Client: The target is a DUF5615 domain-containing protein, with this sequence: MRVLLDNNIDHRFGRLLTGHEVVHARHLGWAELYNGDRFGAAEKAGFVVLITGDKNMRYQQNLKGRTISIITLNALFADLRGISPLVPQVLAALADLPVGAFVTITPTGEN

The starting minibinder is: MTREEALQAAQEIYQRYQDIQVRMAEVYQRLDPEQRARFSAQFGEFAIAMLEAMDEFADEDDPSALVRFEKLLEELEKLAAEFEEYLQ

Predicted starting complex, target first:
């Protein structure tokens, strides 16, 4: 699965998601990734999911008609130590990911 | 150790890690919420150490990083097996 990591995610997190093609947004040079343009660009580049630490994205964005989904990592701390425990949840979500969905992953395994 | 030998060893290690990740995802899906939290927390502890070993190998070409990575994979496999037994 082709996975895009948002700029607010430590790039090393992607190395924990083996079996997927993970690309960090900093390597794409997309300077204007706001207001929905990033979703169109990501879909055109073949990404099926964006993993982000932005907890407000589901309230500010609309995925209706999109093929890309958004996984939000709802960790207390967004650094690598805070999100590394979420890897099993992320792998499980990627295995059964609905199209155009918002998925929130929390440290307690609620989602 | 030659660069080719190190790359081959790293490839084998990464394949084992991929296999363990499949097991981990399957285990996680079957656990209740309390056990999911325990599993995730223990994985988080190993994940940092695994990334450090990967960095040491990639940056310093240090053969001991591969040995440490292999030991961490054995510990992770035991973790997965422990929770698999809990489910039975």
């Amino acid at each position: 699965m082709r996975v895009l990591l948002d700029n607010n995610i430590d790039h090393r997190f992607g190395r924990l998601l083996t079996g997927h093609e993970v690309v960090h947004a900093r390597h794409l040079g997309w300077a204007e990734l706001y207001n929905g343009d990033r979703f169109g660009a990501a879909e055109k580049a073949g990404f099926v999911v964006l993993i982000t630490g932005d907890k407000n994205m589901r309230y500010q964005q609309n995925l209706k008609g999109r093929t890309i989904s958004i996984i939000t990592l709802n960790a207390l701390f967004a650094d690598l130590r805070g999100i590394s425990p979420l890897v099993p949840q992320v792998l499980a979500a990627l295995a059964d990911l609905p199209v155009g969905a918002f998925v929130t992953i929390t440290p307690t395994g609620e989602n | 150790m030659t660069r080719e030998e190190a790359l081959q060893a790293a490839q084998e290690i990464y394949q084992r890690y991929q296999d363990i990740q499949v097991r981990m995802a399957e285990v996680y899906q079957r656990l209740d919420p309390e056990q999911r939290a325990r599993f995730s927390a223990q994985f988080g502890e190993f994940a940092i150490a695994m990334l450090e070993a990967m960095d040491e190998f990639a940056d310093e070409d240090d053969p001991s990083a591969l040995v440490r990575f292999e030991k961490l994979l054995e510990e992770l496999e035991k973790l997965a097996a422990e929770f698999e037994e809990y489910l039975q």

Consultant: Every structure here is computed, and every gain, loss or lack of change is a prediction rather than a measurement.

Client: With the starting binder as the template, what do Ile48Phe and Leu51Pro do together in helix 2?

Consultant: They make a poorer predicted binder. In the template, Ile48 rests on the target's Leu80, and Leu51 against its Arg15, Leu16 and Leu80. The mutant cannot be placed reliably on the target. Proline may distort the helix and phenylalanine may crowd the patch, but their effects cannot be separated.

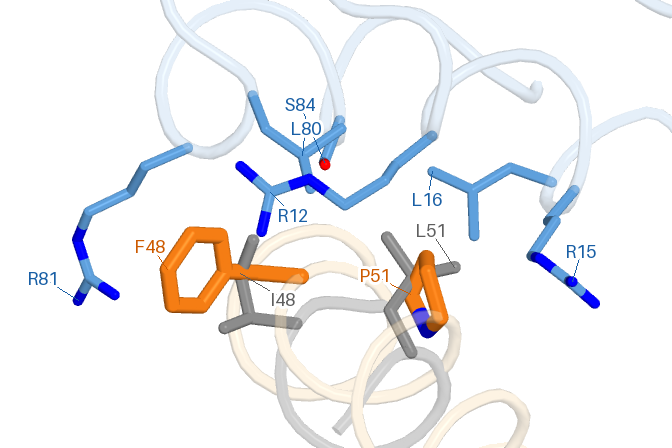
Leu51Pro and Ile48Phe, with old side chains in gray, new ones in orange, and target residues including Arg15, Leu16 and Leu80 in blue. Only one of the repeated predictions is pictured each time, with dashes for its possible hydrogen bonds; the text follows the consensus of the predictions, so the two can differ.

Client: What about Ala47Gly, in the same helix?

Consultant: Predicted binding is about the same, so the template stays. Removing the methyl group nearly ends this position's contact with the target's Leu16. Meanwhile, the binder's Tyr14, Ala25 and Ile48 gain contacts with the target's Thr18, Ala92 and Ser84, respectively, which may compensate.

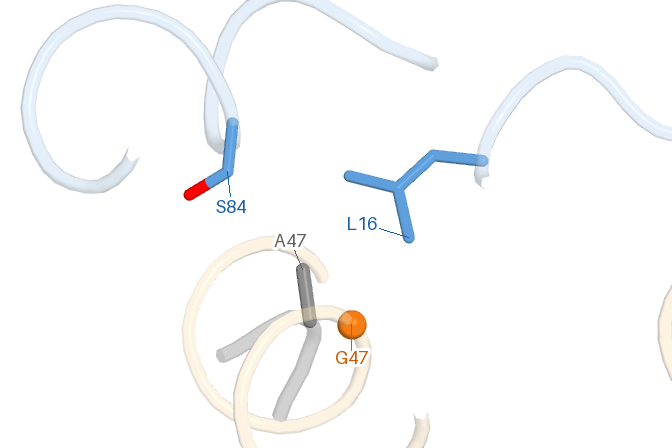
Ala47Gly beside the target's Leu16 and Ser84.

Client: And Gln21Ile in helix 1, paired with Met54Leu in helix 2?

Consultant: This mutant is a comparable predicted binder and is not kept. The binder's Gln21 hydrogen-bonds to the target's Thr18 side chain and the backbone of Leu16 and Thr18, while touching Thr18 and Leu91. Isoleucine retains only the Leu91 contact. Leu54, however, settles against the target's Arg15, which methionine only grazes. A loss at one site may offset a gain at the other.

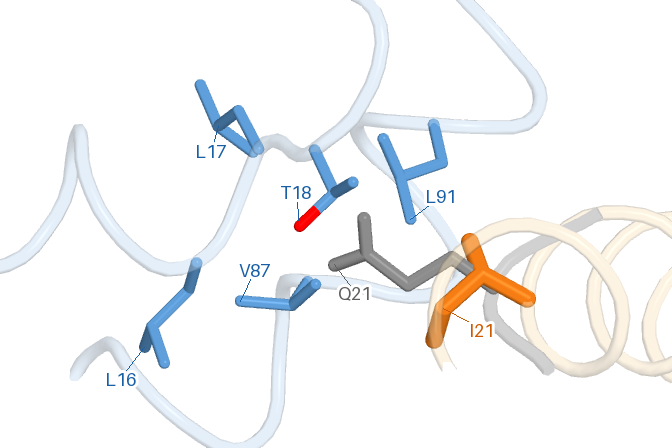
Gln21Ile with the target's Leu16, Thr18 and Leu91.

Client: How does Gly44Leu fare?

Consultant: It is a far poorer predicted binder. Gly44, in the binder's helix 2, just brushes the target's Ser84 and Pro85, and with leucine no dependable complex emerges. The helix probably passes too close to the target here to fit a large side chain, so a residue with little contact can still matter.

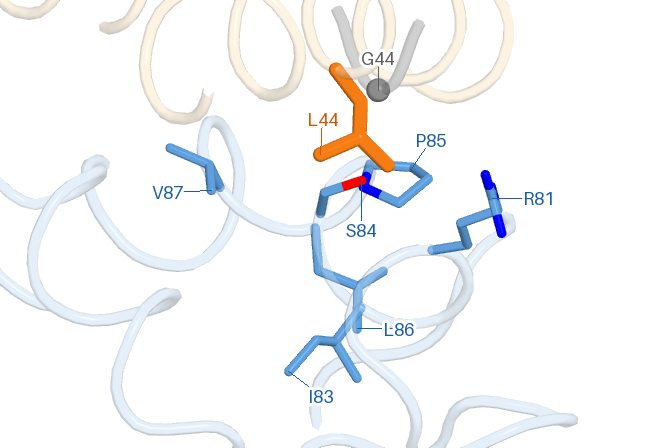
Gly44Leu laid onto the template's pose, near the target's Ser84 and Pro85.

Client: What happens with Gln21Tyr and Arg36Leu?

Consultant: The pair gives a poorer predicted binder, whose position on the target is uncertain. The binder's Arg36, in helix 2, has no consistent target contact in this template, whereas Gln21 has its hydrogen bonds. That makes the bulky tyrosine a plausible cause, though neither mutation is tested alone.

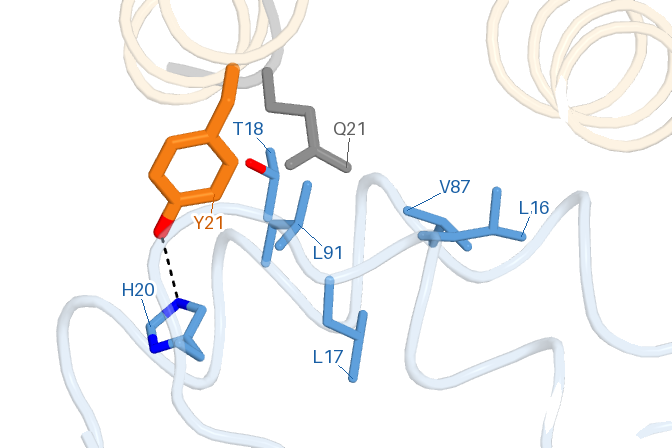
Gln21Tyr among the target's Leu16, Thr18, His20 and Leu91.

Client: Suppose Tyr17Thr, Gly44Arg, Leu51Ile and Asp55Asn come together.

Consultant: The result is a much poorer predicted binder with no trustworthy bound arrangement. The mutations put at risk Tyr17's contact from helix 1 to the target's Thr18, Leu51's hydrophobic packing, and Asp55's salt bridge to the target's Arg15, which neutral asparagine cannot form. Arginine also adds bulk where leucine fares badly. Any of these could contribute.

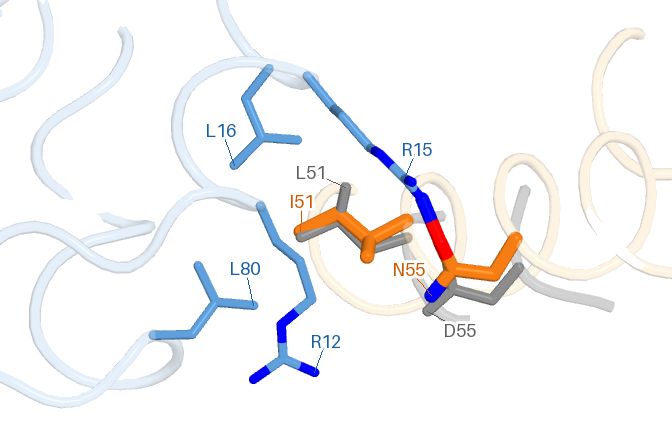
Leu51Ile and Asp55Asn with the target's Arg12, Arg15, Leu16 and Leu80.

Client: What does Pro33Tyr do, near the start of helix 2?

Consultant: It leaves predicted binding essentially unchanged. Tyrosine lies against the target's Thr108, which proline scarcely reaches, but the added contact with this loop brings no clear benefit. The template keeps proline.

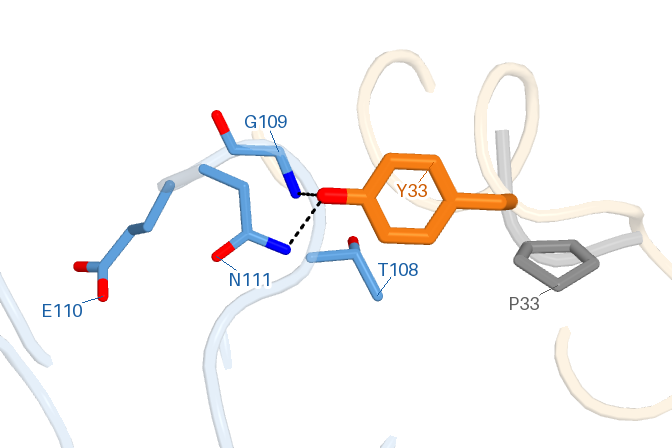
Pro33Tyr beside target residues Thr108 to Asn111.

Client: And Ser40Ile, further along that helix?

Consultant: That mutant is a poorer predicted binder. The binder's Ser40 sits against the target's Pro85 and hydrogen-bonds to its backbone. Isoleucine is larger and has no hydroxyl, so crowding or the missing bond could be responsible. The modelled complex is too uncertain to tell.

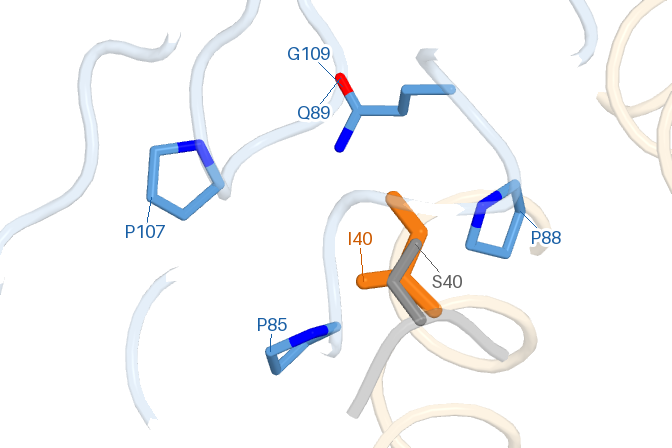
Ser40Ile near the target's Pro85, Pro88 and Gln89.

Client: How about Ala25Trp, in helix 1?

Consultant: It is neither a better nor a poorer predicted binder, so alanine stays. Alanine touches the target's Leu91, and tryptophan extends that contact to Ala92 and Ala95. However, the binder's Gln21 loses its bond to the target's Thr18 backbone. There seems to be room for a large ring, with no net reward.

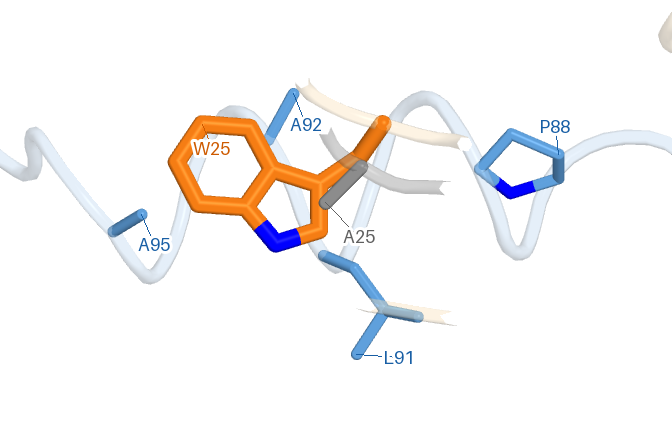
Ala25Trp with the target's Leu91, Ala92 and Ala95.

Client: What comes of Gln21Asn?

Consultant: A better predicted binder, which becomes the template. Asparagine keeps the amide on a side chain one carbon shorter. It still hydrogen-bonds to the target's Thr18 and touches Leu91, although glutamine's backbone bonds and packing against Thr18 are absent in this model. The shorter amide may fit more comfortably, but the contacts alone do not explain the gain.

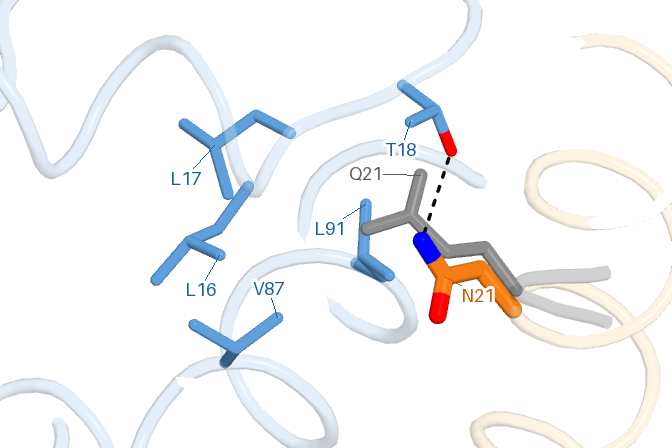
Gln21Asn with the target's Leu16, Thr18 and Leu91.

Client: On that template, what does Ile48Val do?

Consultant: It yields a poorer predicted binder. Here the binder's Ile48 reaches both Leu80 and Arg81 on a target helix, while valine reaches only Arg81. Isoleucine's extra carbon appears to supply useful hydrophobic contact with Leu80.

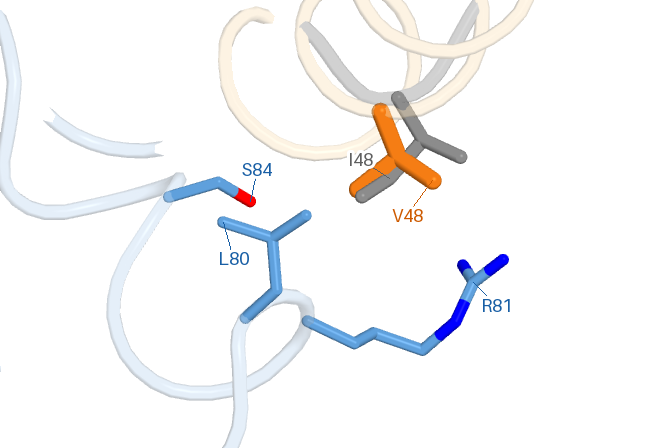
Ile48Val beside the target's Leu80, Arg81 and Ser84.

Client: And Gln18Arg, in helix 1?

Consultant: The mutant is an equivalent predicted binder and is set aside. Both side chains lie against the target's loop at Thr18 and Gly19, and the new positive charge finds no salt-bridge partner on the target.

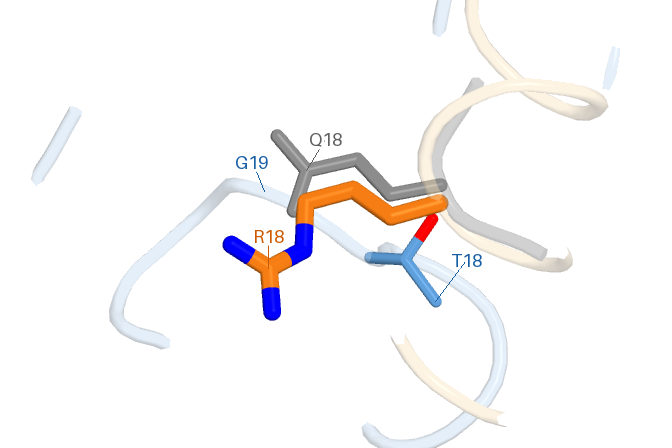
Gln18Arg next to the target's Thr18 and Gly19.

Client: What about Gln18Ala together with Ser40Gly?

Consultant: This is a better predicted binder, and both mutations enter the template. The binder's Ala18 keeps contact with the target's Thr18 but leaves Gly19. Gly40 gives up serine's hydrogen bond and only skims the target's Pro85, and the binder's Gly44 loses a backbone bond to the target's Ser84. These losses do not account for the improvement. Alanine's preference for helices might help, but neither mutation can be credited separately.

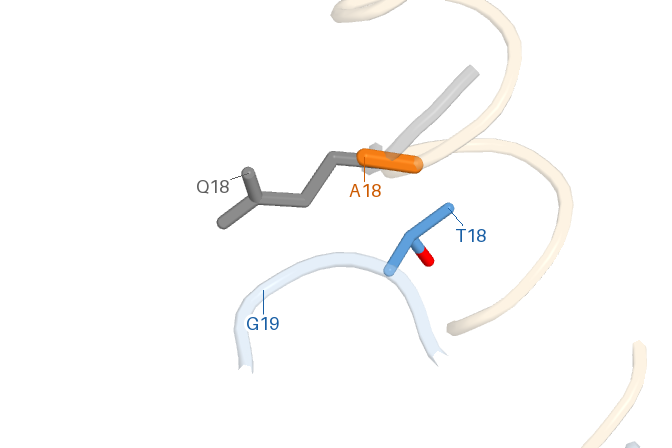
Gln18Ala next to the target's Thr18 and Gly19.

Client: How does Leu51Val compare?

Consultant: It is a far poorer predicted binder, with no reliable placement on the target. The template's Leu51 nestles among the target's Arg12, Arg15, Leu16 and Leu80, spanning two helices. Valine is also hydrophobic, so that property alone is evidently insufficient, and the exact fit probably matters.

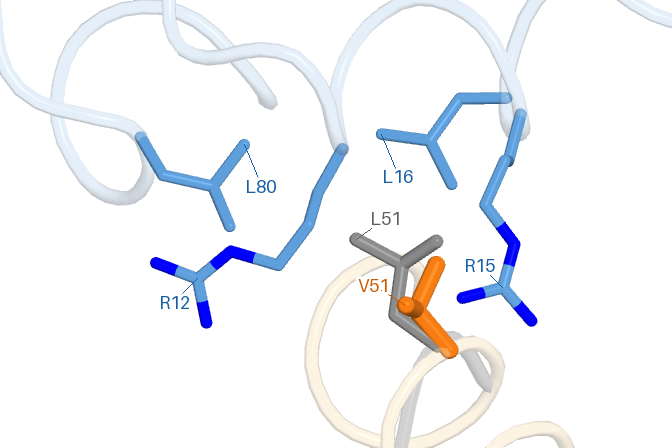
Leu51Val laid onto the template's pose, among the target's Arg12, Arg15, Leu16 and Leu80.

Client: What is the effect of Met54Gln?

Consultant: It produces a better predicted binder and is carried forward. Methionine hardly meets the target's Arg15, whereas glutamine hydrogen-bonds to it. An amide oxygen is a natural acceptor for arginine, which likely explains the gain. Elsewhere, the binder's Ala18 loses touch with the target's Thr18, and Asn21 loses a bond to the target's Leu16 backbone that is present in the preceding template.

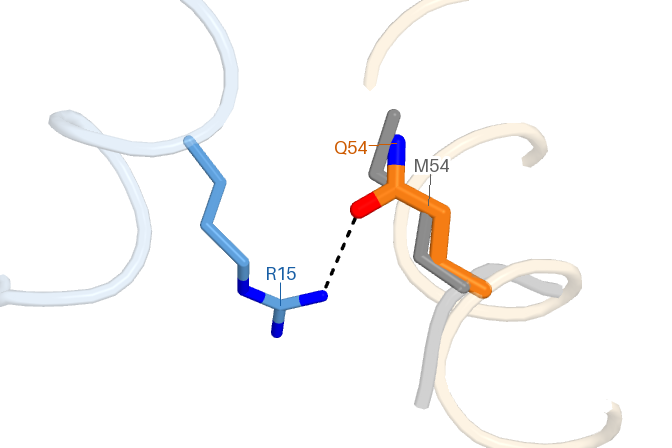
Met54Gln with the target's Arg15.

Client: And Phe43Tyr, in helix 2?

Consultant: The mutant is a better predicted binder and takes over as the template. Either ring rests on the target's Val87 and Pro88, and the hydroxyl shows no hydrogen bond to the target. The differences lie elsewhere: the binder's Tyr17 now meets the target's Leu16, Ala18 regains the target's Thr18, and Asn21 recovers its backbone bond, while the binder's Pro33 leaves the target's Glu110. Tyrosine may help indirectly, by adjusting how helix 1 sits.

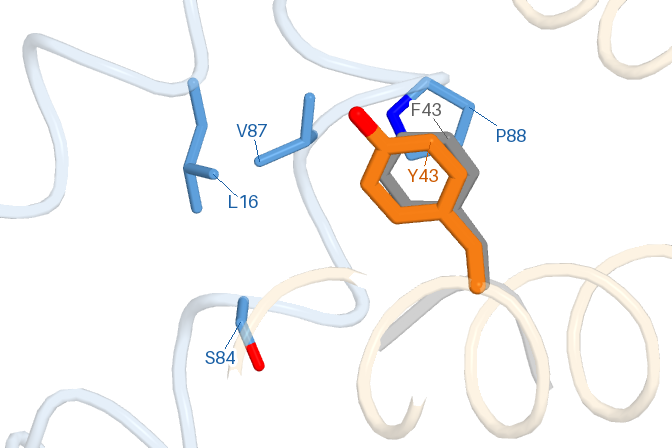
Phe43Tyr among the target's Leu16, Ser84, Val87 and Pro88.

Client: What does Arg36Gln do?

Consultant: It makes a poorer predicted binder, so arginine stays. In this template Arg36 touches the target's Thr108, and glutamine does too. The binder's Tyr28 even gains a hydrogen bond to that threonine, so the contacts leave the decline unexplained.

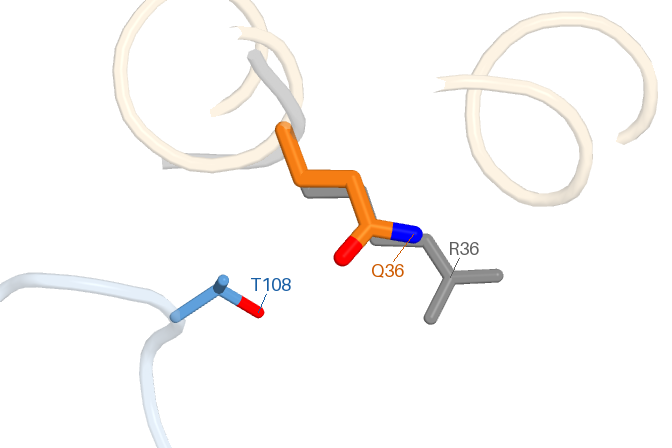
Arg36Gln beside the target's Thr108.

Client: How about Asn21Ser?

Consultant: That is a much poorer predicted binder, and no convincing complex forms in the model. The template's Asn21 hydrogen-bonds to the target's Thr18 and Leu16 backbone while leaning on Leu91. Serine is polar but may be too small to span this site. Since isoleucine, which keeps the Leu91 contact, is tolerated alongside Met54Leu, filling the space may matter as well as hydrogen bonding.

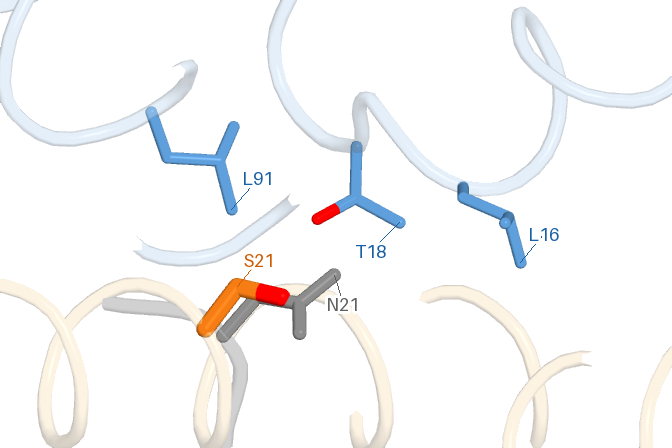
Asn21Ser laid onto the template's pose, with the target's Leu16, Thr18 and Leu91.

Client: What happens with Val27Ile in helix 1, plus Ala37Gly, Gly40Ser and Leu51Thr in helix 2?

Consultant: Together they give a better predicted binder, and all are kept. Binder position 27 has no lasting target contact before or after. Gly37 loses alanine's backbone bond to the target's Thr108, and the restored Ser40 sits against the target's Pro85. Thr51 retains leucine's contacts with the target's Arg12, Leu16 and Leu80, and exchanges packing against Arg15 for a hydrogen bond from its own backbone. The binder's Met24, Met50 and Gln54 also gain packing against the target's Pro88, Leu16 and Arg15, respectively.

Threonine resembles valine in shape, so shortness or branching alone cannot explain the Leu51Val result. The hydroxyl or the accompanying mutations may make the difference, and no mutant separates those possibilities.

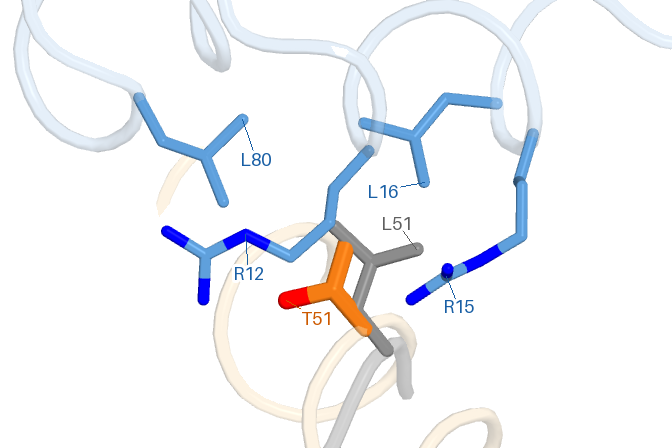
Leu51Thr among the target's Arg12, Arg15, Leu16 and Leu80.

Client: Which design is best overall?

Consultant: That last mutant, a far better predicted binder than the starting design. It carries Gln18Ala, Gln21Asn, Val27Ile, Ala37Gly, Phe43Tyr, Leu51Thr and Met54Gln, with position 40 back at serine. Its sequence is: MTREEALQAAQEIYQRYADINVRMAEIYQRLDPEQRGRFSAQYGEFAIAMTEAQDEFADEDDPSALVRFEKLLEELEKLAAEFEEYLQ

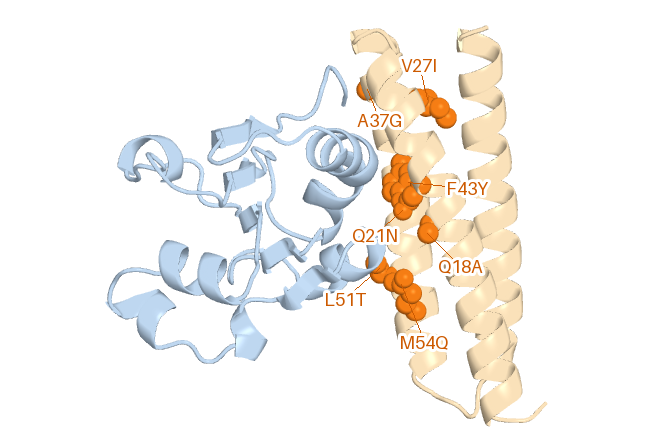
The whole final complex, with the target in pale blue, the binder in pale orange, and side chains that differ from the start as orange spheres.

Client: So what does this target want from a binder?

Consultant: The predictions favor two helices that cover its hydrophobic patches, with polar partners for the groups beside them. In the confidently modelled final complex, the binder's Met24, Tyr28, Phe39 and Tyr43 gather around the target's Pro88, while Tyr17, Ala47, Met50 and Thr51 cover the target's Leu16. Tyrosine is preferred to phenylalanine at binder position 43, and isoleucine to valine at 48, apparently to reach the target's Leu80.

Among polar residues, the predictions favor asparagine at binder position 21, facing the target's Thr18 and Leu16 backbone, and glutamine at 54, facing its Arg15. The binder's Asp55 and Glu45 form salt bridges with the target's Arg15 and Arg81, respectively, though neither is tested alone.

Near the target's Ser84 and Pro85, the predictions favor small binder residues: glycine at 44, and serine or glycine at 40. They argue against bulk at those positions, serine at 21, glutamine at 36 and valine at 51, where leucine or, with its accompanying mutations, threonine serves. Larger side chains at 18, 25 and 33 bring no predicted gain, so extra contact alone is no reason to expect tighter binding.